The target was an MBL fold metallo-hydrolase from Actinomycetes: MSSTPGPPRDIGPFRITAVPAVDGLGNPQLNWVVDAEGQRVFHGGDTMFHGYWWLIARRFSPFDAALLPANGAVVEAPHLQPPSPLPAALDPRQAAAAAEILDARYAVPIHYEPKQPDKIAGYVEVHDPEDVLRTYAGRRAHMLTVGKWLDLTS

The starting design was a 67-residue minibinder: GPDDDDLEYTLIPPTSDGRVKIQRADPEILAAAIASAPAPDPSFDYALVFDPDDGILLIGPHRKRPR

Predicted starting complex, target first:
């Protein structure tokens, strides 16, 4: 996995660049920078917090929106022994920090349950992720309901 | 819920009227596009699919992952 951005690719009205990411469960992962009509979006997939944010920001900031995991899941599974107590995906405070580094106008949480997560053995998510994101990201925090649109062109 | 379609797909639509909008996925809108995506590189968890009919870029996981 390269630690540098890949070459941009055009598809329809979009220009897409792959950037480094770190999957907390060890699978290779990329994140994505999407440019369209002078607007720029970062898609954080299910990345954990890493050291590439400043390099990404140097190349691409500012962003109009960053779509960032916010569930902070701590995972225990048979192939992940001994288990790590640390988040395998961004928690909402980490998402706020990433959004600030990327200089994103909107920090839009993805990959989370809005209220109380369901209990699943070996899988623990943070509580109240929207409140935590609002606390640390302030005006950047934008909770976007599934199926609703956020217009970046305002 | 935990039993279906709680996967988060992100849609970045085309610039209609010079406007750029994003949506967190509507699973029914995305299902056919994701199902028809080319076989993904198995080393990556996310796929990008462009729907030329609607001019929509879709970004989402291309295999079921644990909750």
């Amino acid at each position: 996995m390269s630690s540098t951005p890949g070459p941009p690719r055009d598809i329809g009205p979009f220009r897409i660049t792959a950037v480094p990411a770190v999957d907390g469960l060890g699978n290779p992962q990329l994140n994505w920078v999407v440019d369209a009509e002078g607007q720029r979006v970062f898609h954080g997939g299910d990345t954990m917090f890493h050291g590439y944010w400043w390099l990404i920001a140097r190349r691409f900031s500012p962003f109009d929106a960053a779509l960032l995991p916010a569930n902070g899941a701590v995972v225990e599974a048979p192939h992940l022994q001994p288990p790590s107590p640390l988040p395998a995906a961004l928690d909402p405070r980490q998402a706020a920090a990433a959004a600030e580094i990327l200089d994103a106008r909107y920090a839009v949480p993805i990959h989370y349950e809005p209220k109380q997560p369901d209990k699943i053995a070996g899988y623990v998510e943070v509580h109240d992720p929207e409140d935590v994101l609002r606390t640390y990201a302030g005006r950047r925090a934008h909770m976007l309901t599934v199926g609703k649109w956020l217009d970046l062109t305002s | 819920g935990p039993d279906d379609d709680d996967l988060e797909y992100t849609l970045i639509p085309p610039t209609s009227d010079g406007r750029v909008k994003i949506q967190r996925a509507d699973p029914e809108i995305l299902a056919a596009a994701i199902a028809s995506a080319p076989a993904p590189d198995p080393s990556f968890d996310y796929a990008l699919v462009f729907d030329p009919d609607d001019g929509i870029l879709l970004i989402g996981p291309h295999r079921k992952r644990p909750r």

The site combined an exposed backbone edge, target Gly147 to Leu152, with a largely hydrophobic face that included target Phe14, Trp32, Val34 and Leu67. The binder's second strand paired with the edge, while its other strands laid side chains across the face. All structures and binding outcomes here were computed predictions, not measurements.

The first round made two changes, P14R and K21R. Binder Pro14, in the first strand, had no lasting contact, while Lys21, in the second, lay against target Trp149 and Asp151. The pair rendered the binder more potent in prediction and was carried forward as the current lead. Arg21 kept the same partners, and Arg14 reached target Pro13 and formed a salt bridge with Glu37. That bridge plausibly helped, although the pose also shifted and neither change was tested alone.

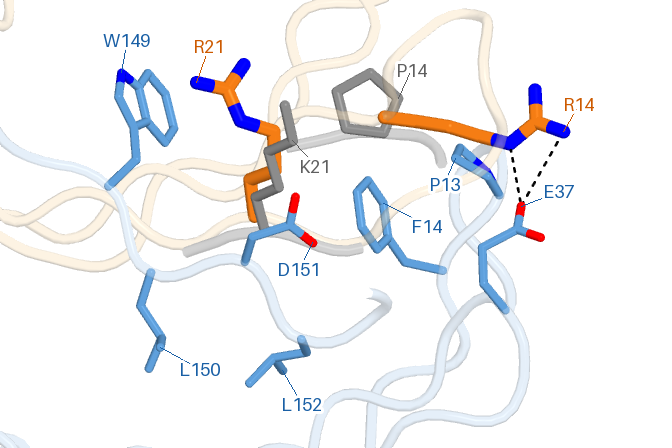
K21R and P14R near target Glu37, Trp149 and Asp151, with old side chains gray, new ones orange and target residues blue. Dashes in these pictures mark polar contacts in a single prediction; only those that persist from model to model count as bonds in the text.

Next came I12Y and R65W. Binder Ile12 touched target Phe14, while Arg65, in the tail, met target Ile120 and Tyr123 and paired with Glu125. The prediction was a regression from the current lead. Neither aromatic found a steady partner and the binder shifted, suggesting that bulk replaced neither the aliphatic fit nor the charge.

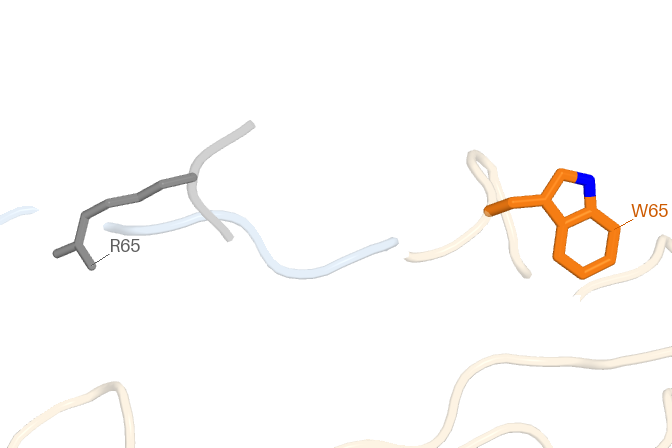
R65W, with the old binder laid onto the new pose.

R21F and R24V both altered the second strand. Binder Arg21 rested on target Trp149 and Asp151; Arg24 lay against target Ile110, Leu144 and Val146, hydrogen bonding to the Leu144 backbone. With these in place, modelled engagement was far worse. Phe21 kept its neighbours and added target Leu150, but Val24 lost Ile110, Val146 and the bond to Leu144, probably for lack of reach and a polar tip.

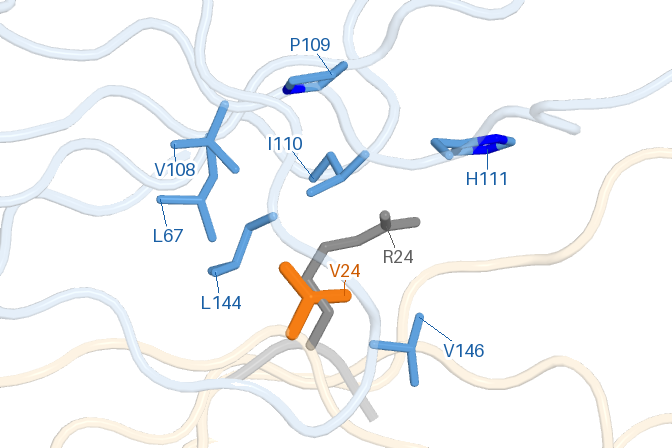
R24V beside target Ile110, Leu144 and Val146.

Round four tried D45E and R67Q. Binder Asp45, in the third strand, sat near the like charge of target Asp46, and the terminal Arg67 only grazed target His79. The computed verdict was detrimental. Gln67 made no stable contact. Glu45 hydrogen bonded to target Asn27 and Gln29 but lay near both Asp23 and Asp46, so repulsion may have outweighed the new bonds.

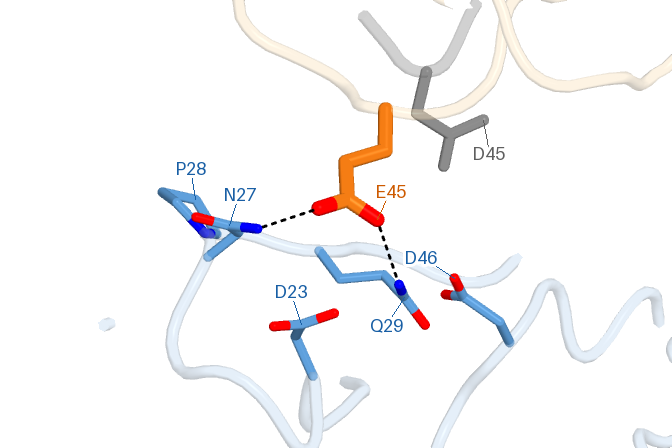
D45E among target Asp23, Asn27, Gln29 and Asp46.

I22V and K64M followed. Binder Ile22 nestled among target Val41, Leu67, Leu150 and Leu152, while Lys64, in the tail, touched target His111 and formed a salt bridge with Glu113. The changes appeared to impair predicted binding severely. Val22 kept its backbone pairing but no longer reached Leu67 or Leu152, and Met64 disengaged. Looser packing, the lost charge or both could have been responsible.

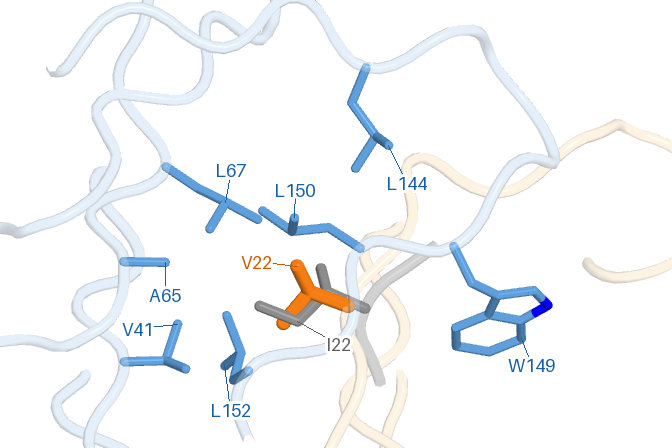
I22V among target Val41, Leu67, Leu150 and Leu152.

Round six combined R24M with F50H. Binder Arg24 bonded to the backbone of target Leu144, and Phe50, in the third strand, covered target Ile11 through Phe14. The pair was predicted to leave the binder far less potent. It could not be placed reliably, so the cause was uncertain, though methionine lacks arginine's hydrogen-bond donors and histidine is more polar than phenylalanine.

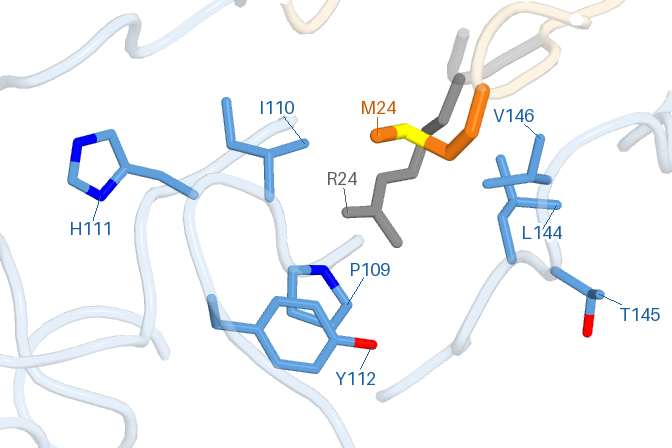
R24M near target Ile110, Leu144 and Val146.

R19V and V20I changed neighbours in the second strand. Binder Arg19 formed a salt bridge with target Asp151, and Val20 fitted against target Ala36, Glu37, Gln39 and Leu152. This entry was a large computed regression, with no trustworthy binding geometry. Valine could not have kept the bridge, and isoleucine may have crowded the strand pairing.

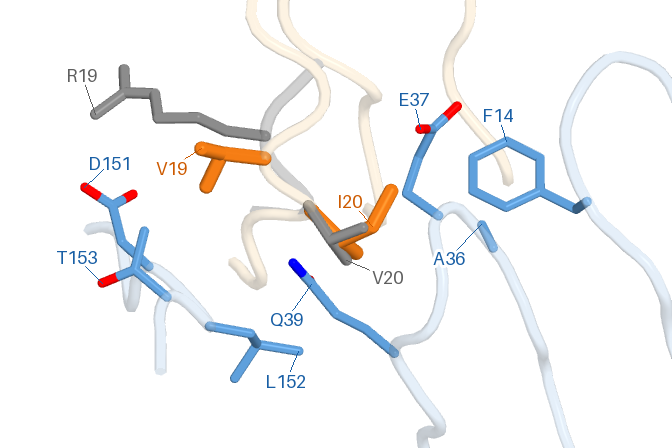
V20I and R19V near target Ala36, Gln39 and Asp151.

Then came D26E and L57V. Binder Asp26, in a loop, leaned on target Val146, and Leu57, in the fourth strand, on target Phe14, Ile16 and Val34. With both in place, the target was expected to be engaged far worse. No dependable pose emerged, leaving no contacts to explain why such conservative changes cost so much.

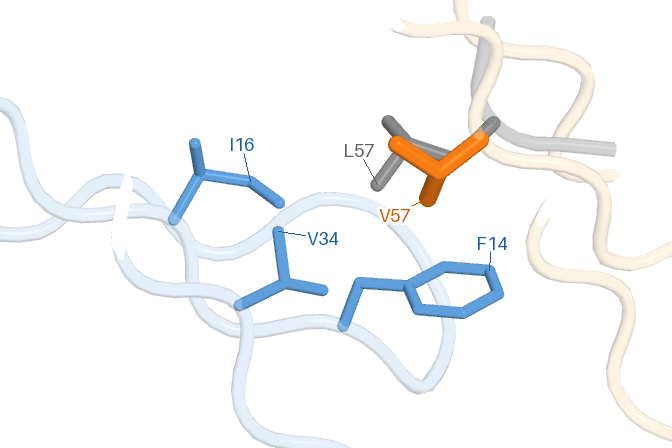
L57V with target Phe14, Ile16 and Val34.

Round nine paired R24V with F50D, replacing the arginine beside target Leu144 and the ring over target Ile11 through Phe14. The predicted verdict was strongly detrimental, and the binder's placement was unresolved. Putting a carboxylate on a nonpolar patch was probably costly, as was shortening the arginine.

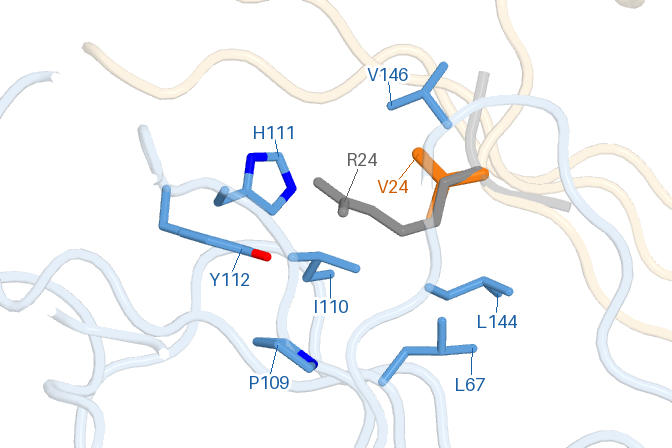
R24V near target Ile110, Tyr112 and Leu144.

R14H and V20W surrounded target Glu37, which binder Arg14 held by a salt bridge and Val20 touched alongside target Ala36 and Gln39. Together they appeared to weaken modelled binding greatly. His14 made a hydrogen bond in place of the bridge, and both new rings reached target Phe14. The added contact apparently did not repay the lost charge pairing or the accommodation of a bulky indole.

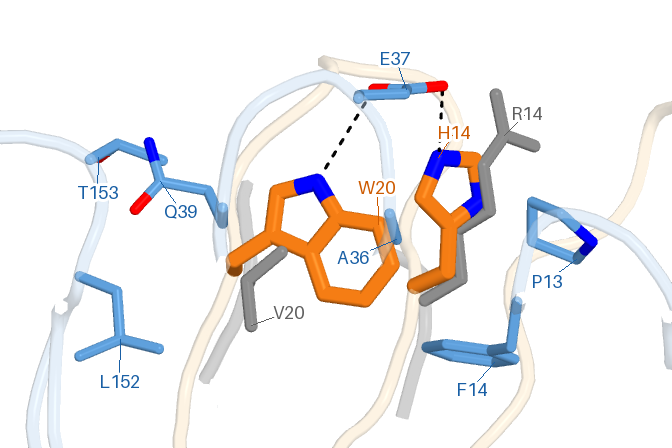
V20W and R14H around target Phe14, Glu37 and Gln39.

Round eleven introduced L48N and K64E. Binder Leu48, in the third strand, sat on target Ile16 and Trp32, and Lys64 paired with target Glu113. The changes made for a far less potent binder in prediction. Asn48 lost its footing, and Glu64 moved to target Pro28 as the pose shifted. A polar amide likely suited the hydrophobic face poorly, and Glu113 would have repelled the reversed charge.

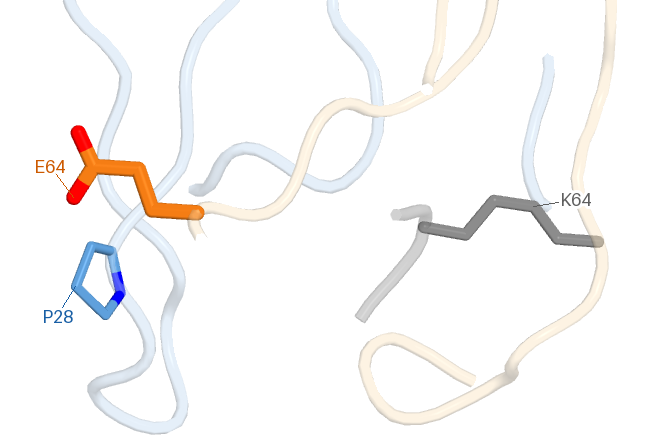
K64E and target Pro28, with the old binder laid onto the new pose.

R21Y and K64H replaced the arginine on target Trp149 and Asp151 and the lysine beside target His111 and Glu113. The result was a steep predicted decline from the current lead. Tyr21 kept the same neighbours, but His64 held nothing steadily and nearby tail contacts loosened. Removing positive charge near target carboxylates was a plausible cause.

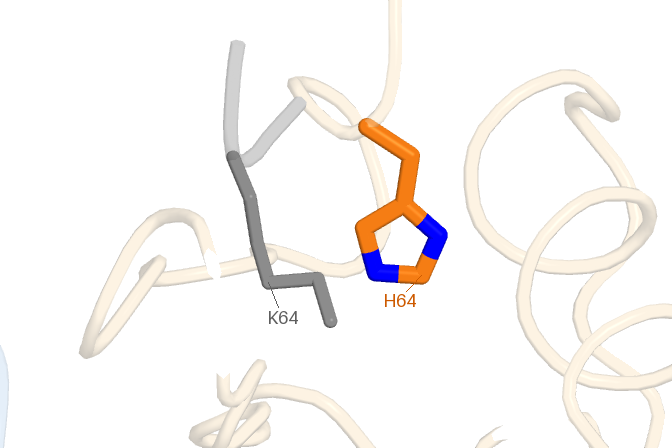
K64H, with the old binder superposed on the new pose.

R24E and F50N were tried next, where binder Arg24 had contacted target Ile110, Leu144 and Val146, and Phe50 the stretch around target Pro13. With these in place, computed engagement was far poorer, and no convincing complex formed. Glutamate's side chain could not donate arginine's hydrogen bond, and asparagine presumably offered too little nonpolar surface.

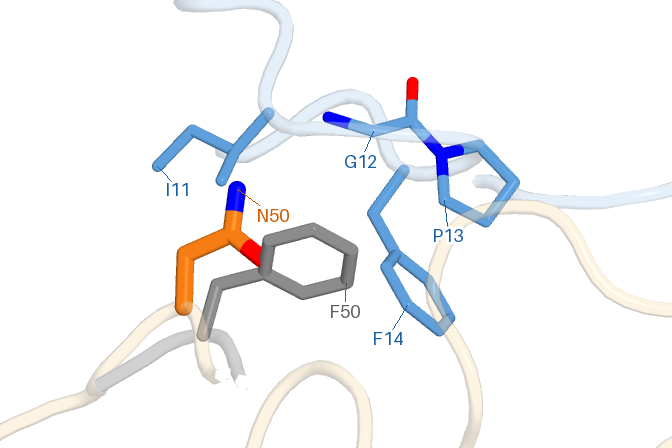
F50N by target Ile11 through Phe14, with the variant laid onto the earlier design's pose.

Round fourteen made D26F and I59S. Binder Asp26 touched target Val146, and Ile59, in the fourth strand, lay on target His43. The variant was judged highly detrimental to predicted binding. Phe26 still met Val146, but Ser59 lost contact and the third strand rearranged on the target, perhaps because serine left a gap in the packing.

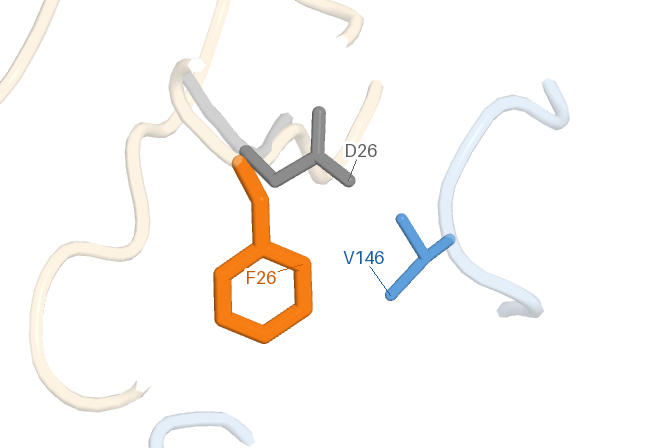
D26F beside target Val146.

G18S and R65K came next. Binder Gly18 only brushed target Glu37 and Thr153, whereas Arg65 engaged target Ile120, Tyr123 and Glu125. The pair appeared to impair modelled binding. Ser18 remained marginal, while Lys65 switched to a salt bridge with target Asp46. Binder Glu8 and Thr10 lost their hydrogen bonds to the target, so the shifted pose may have cost more than it gained.

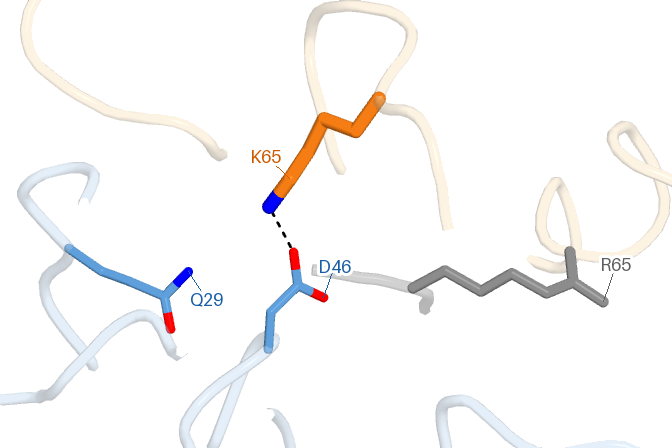
R65K with target Gln29 and Asp46, the old binder laid onto the new pose.

A47W and L48I altered the third strand, where binder Ala47 had no regular partner and Leu48 touched target Ile16 and Trp32. They were predicted to render the binder much less potent. Without a reliable pose, disturbance of the binder's own fold by the large tryptophan remained only a guess.

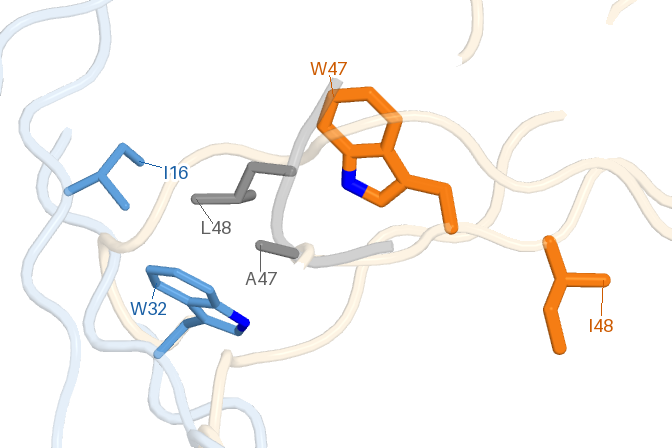
L48I and A47W near target Ile16 and Trp32, with the variant laid onto the earlier design's pose.

Round seventeen brought P13A and D54G. Binder Pro13, in the first strand, rested on target Trp149, and Asp54, in the fourth, had no persistent contact. This entry was a large predicted improvement and became the current lead. Ala13 still touched Trp149 and Gly54 gained no partner, so local contacts did not explain it. The pose shifted, however: binder Leu11 gained Trp149, Ile12 gained target Val34, and Leu48 left target Ile16 and Trp32. Greater backbone freedom may have let the sheet reseat.

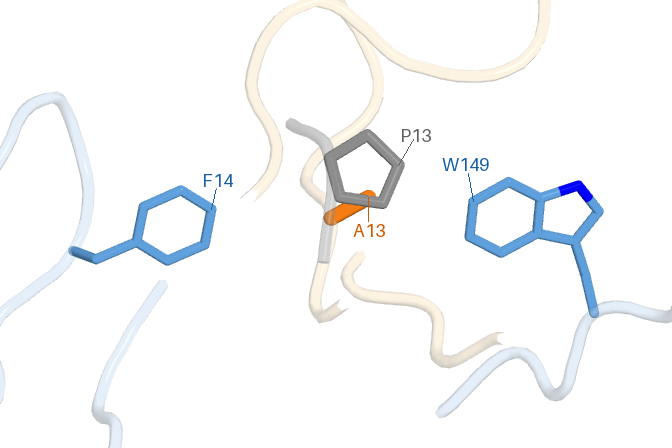
P13A near target Phe14 and Trp149.

E8G and R21N were made on that design. Binder Glu8 lay against target His111 and hydrogen bonded to its backbone, while Arg21 rested on target Trp149 and now formed a salt bridge with Asp151. With both changes in place, predicted engagement was worse. Gly8 lost contact and Asn21 retained only Trp149, consistent with the loss of useful polar anchors.

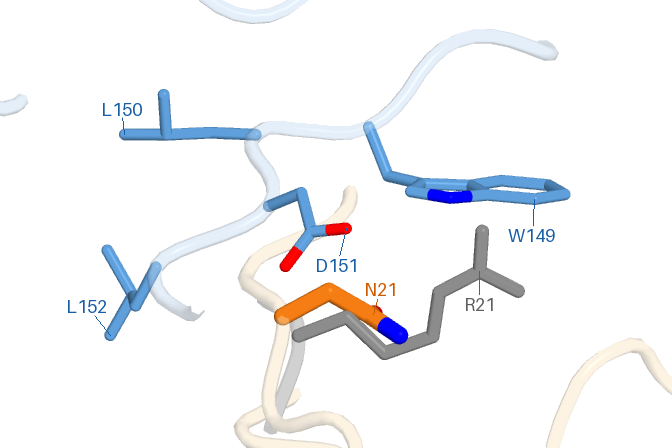
R21N beside target Trp149 and Asp151.

Round nineteen combined V20W with L58I. Binder Val20 met target Ala36, Glu37 and Gln39, and Leu58, in the fourth strand, now covered target Ile11 and Phe14. The computed verdict was detrimental. Trp20 spread onto target Pro13 and Phe14 and hydrogen bonded to Glu37, but Ile58 came away as the pose shifted. The indole may have gained its contacts at the expense of the fit elsewhere.

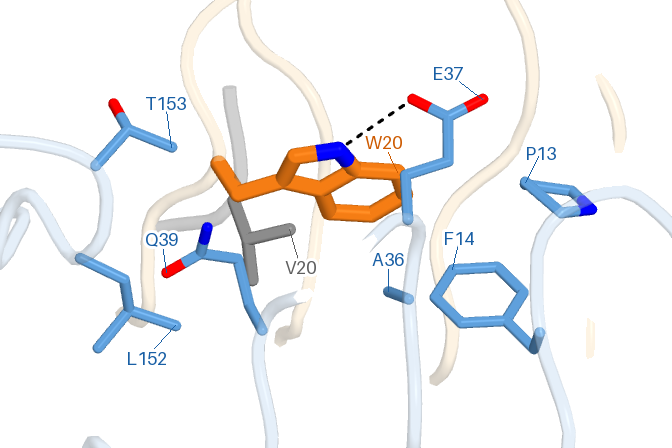
V20W among target Pro13, Phe14, Glu37 and Gln39.

The best design overall came from round seventeen and carried P13A, P14R, K21R and D54G. Its interface was confidently modelled, and its predicted binding was far better than at the start.

Its sequence was: GPDDDDLEYTLIARTSDGRVRIQRADPEILAAAIASAPAPDPSFDYALVFDPDGGILLIGPHRKRPR

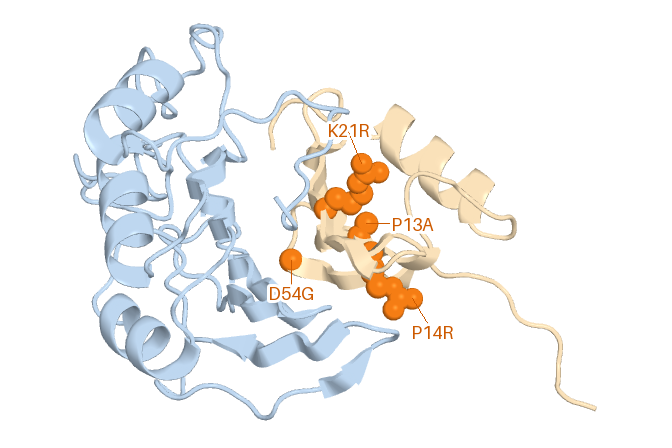
The final complex, with the target pale blue, the binder pale orange and side chains that differ from the start as orange spheres.

The predictions favored a binder whose second strand paired, through the backbones of Val20, Ile22 and Arg24, with target Leu152, Leu150 and Gly147. Along that strand they preferred a compact valine at 20, isoleucine's full reach at 22, and a long hydrogen-bond donor at 24. Binder arginines at 14, 19 and 21 complemented target Glu37 and Asp151, while binder Glu8 and Thr10 hydrogen bonded to target His111 and His43. The hydrophobic face was best covered by nonpolar side chains at binder positions 12, 48, 50, 56 and 58, in a sheet with small residues at 13 and 54.

They disfavored polar replacements over that face, loss of the basic residues near target acids, and large aromatics that merely added contacts. Binder Lys64 and Arg65 seemed useful in the earlier pose but lay outside the final interface. Because every round changed two residues, each preference at a single position remained an inference.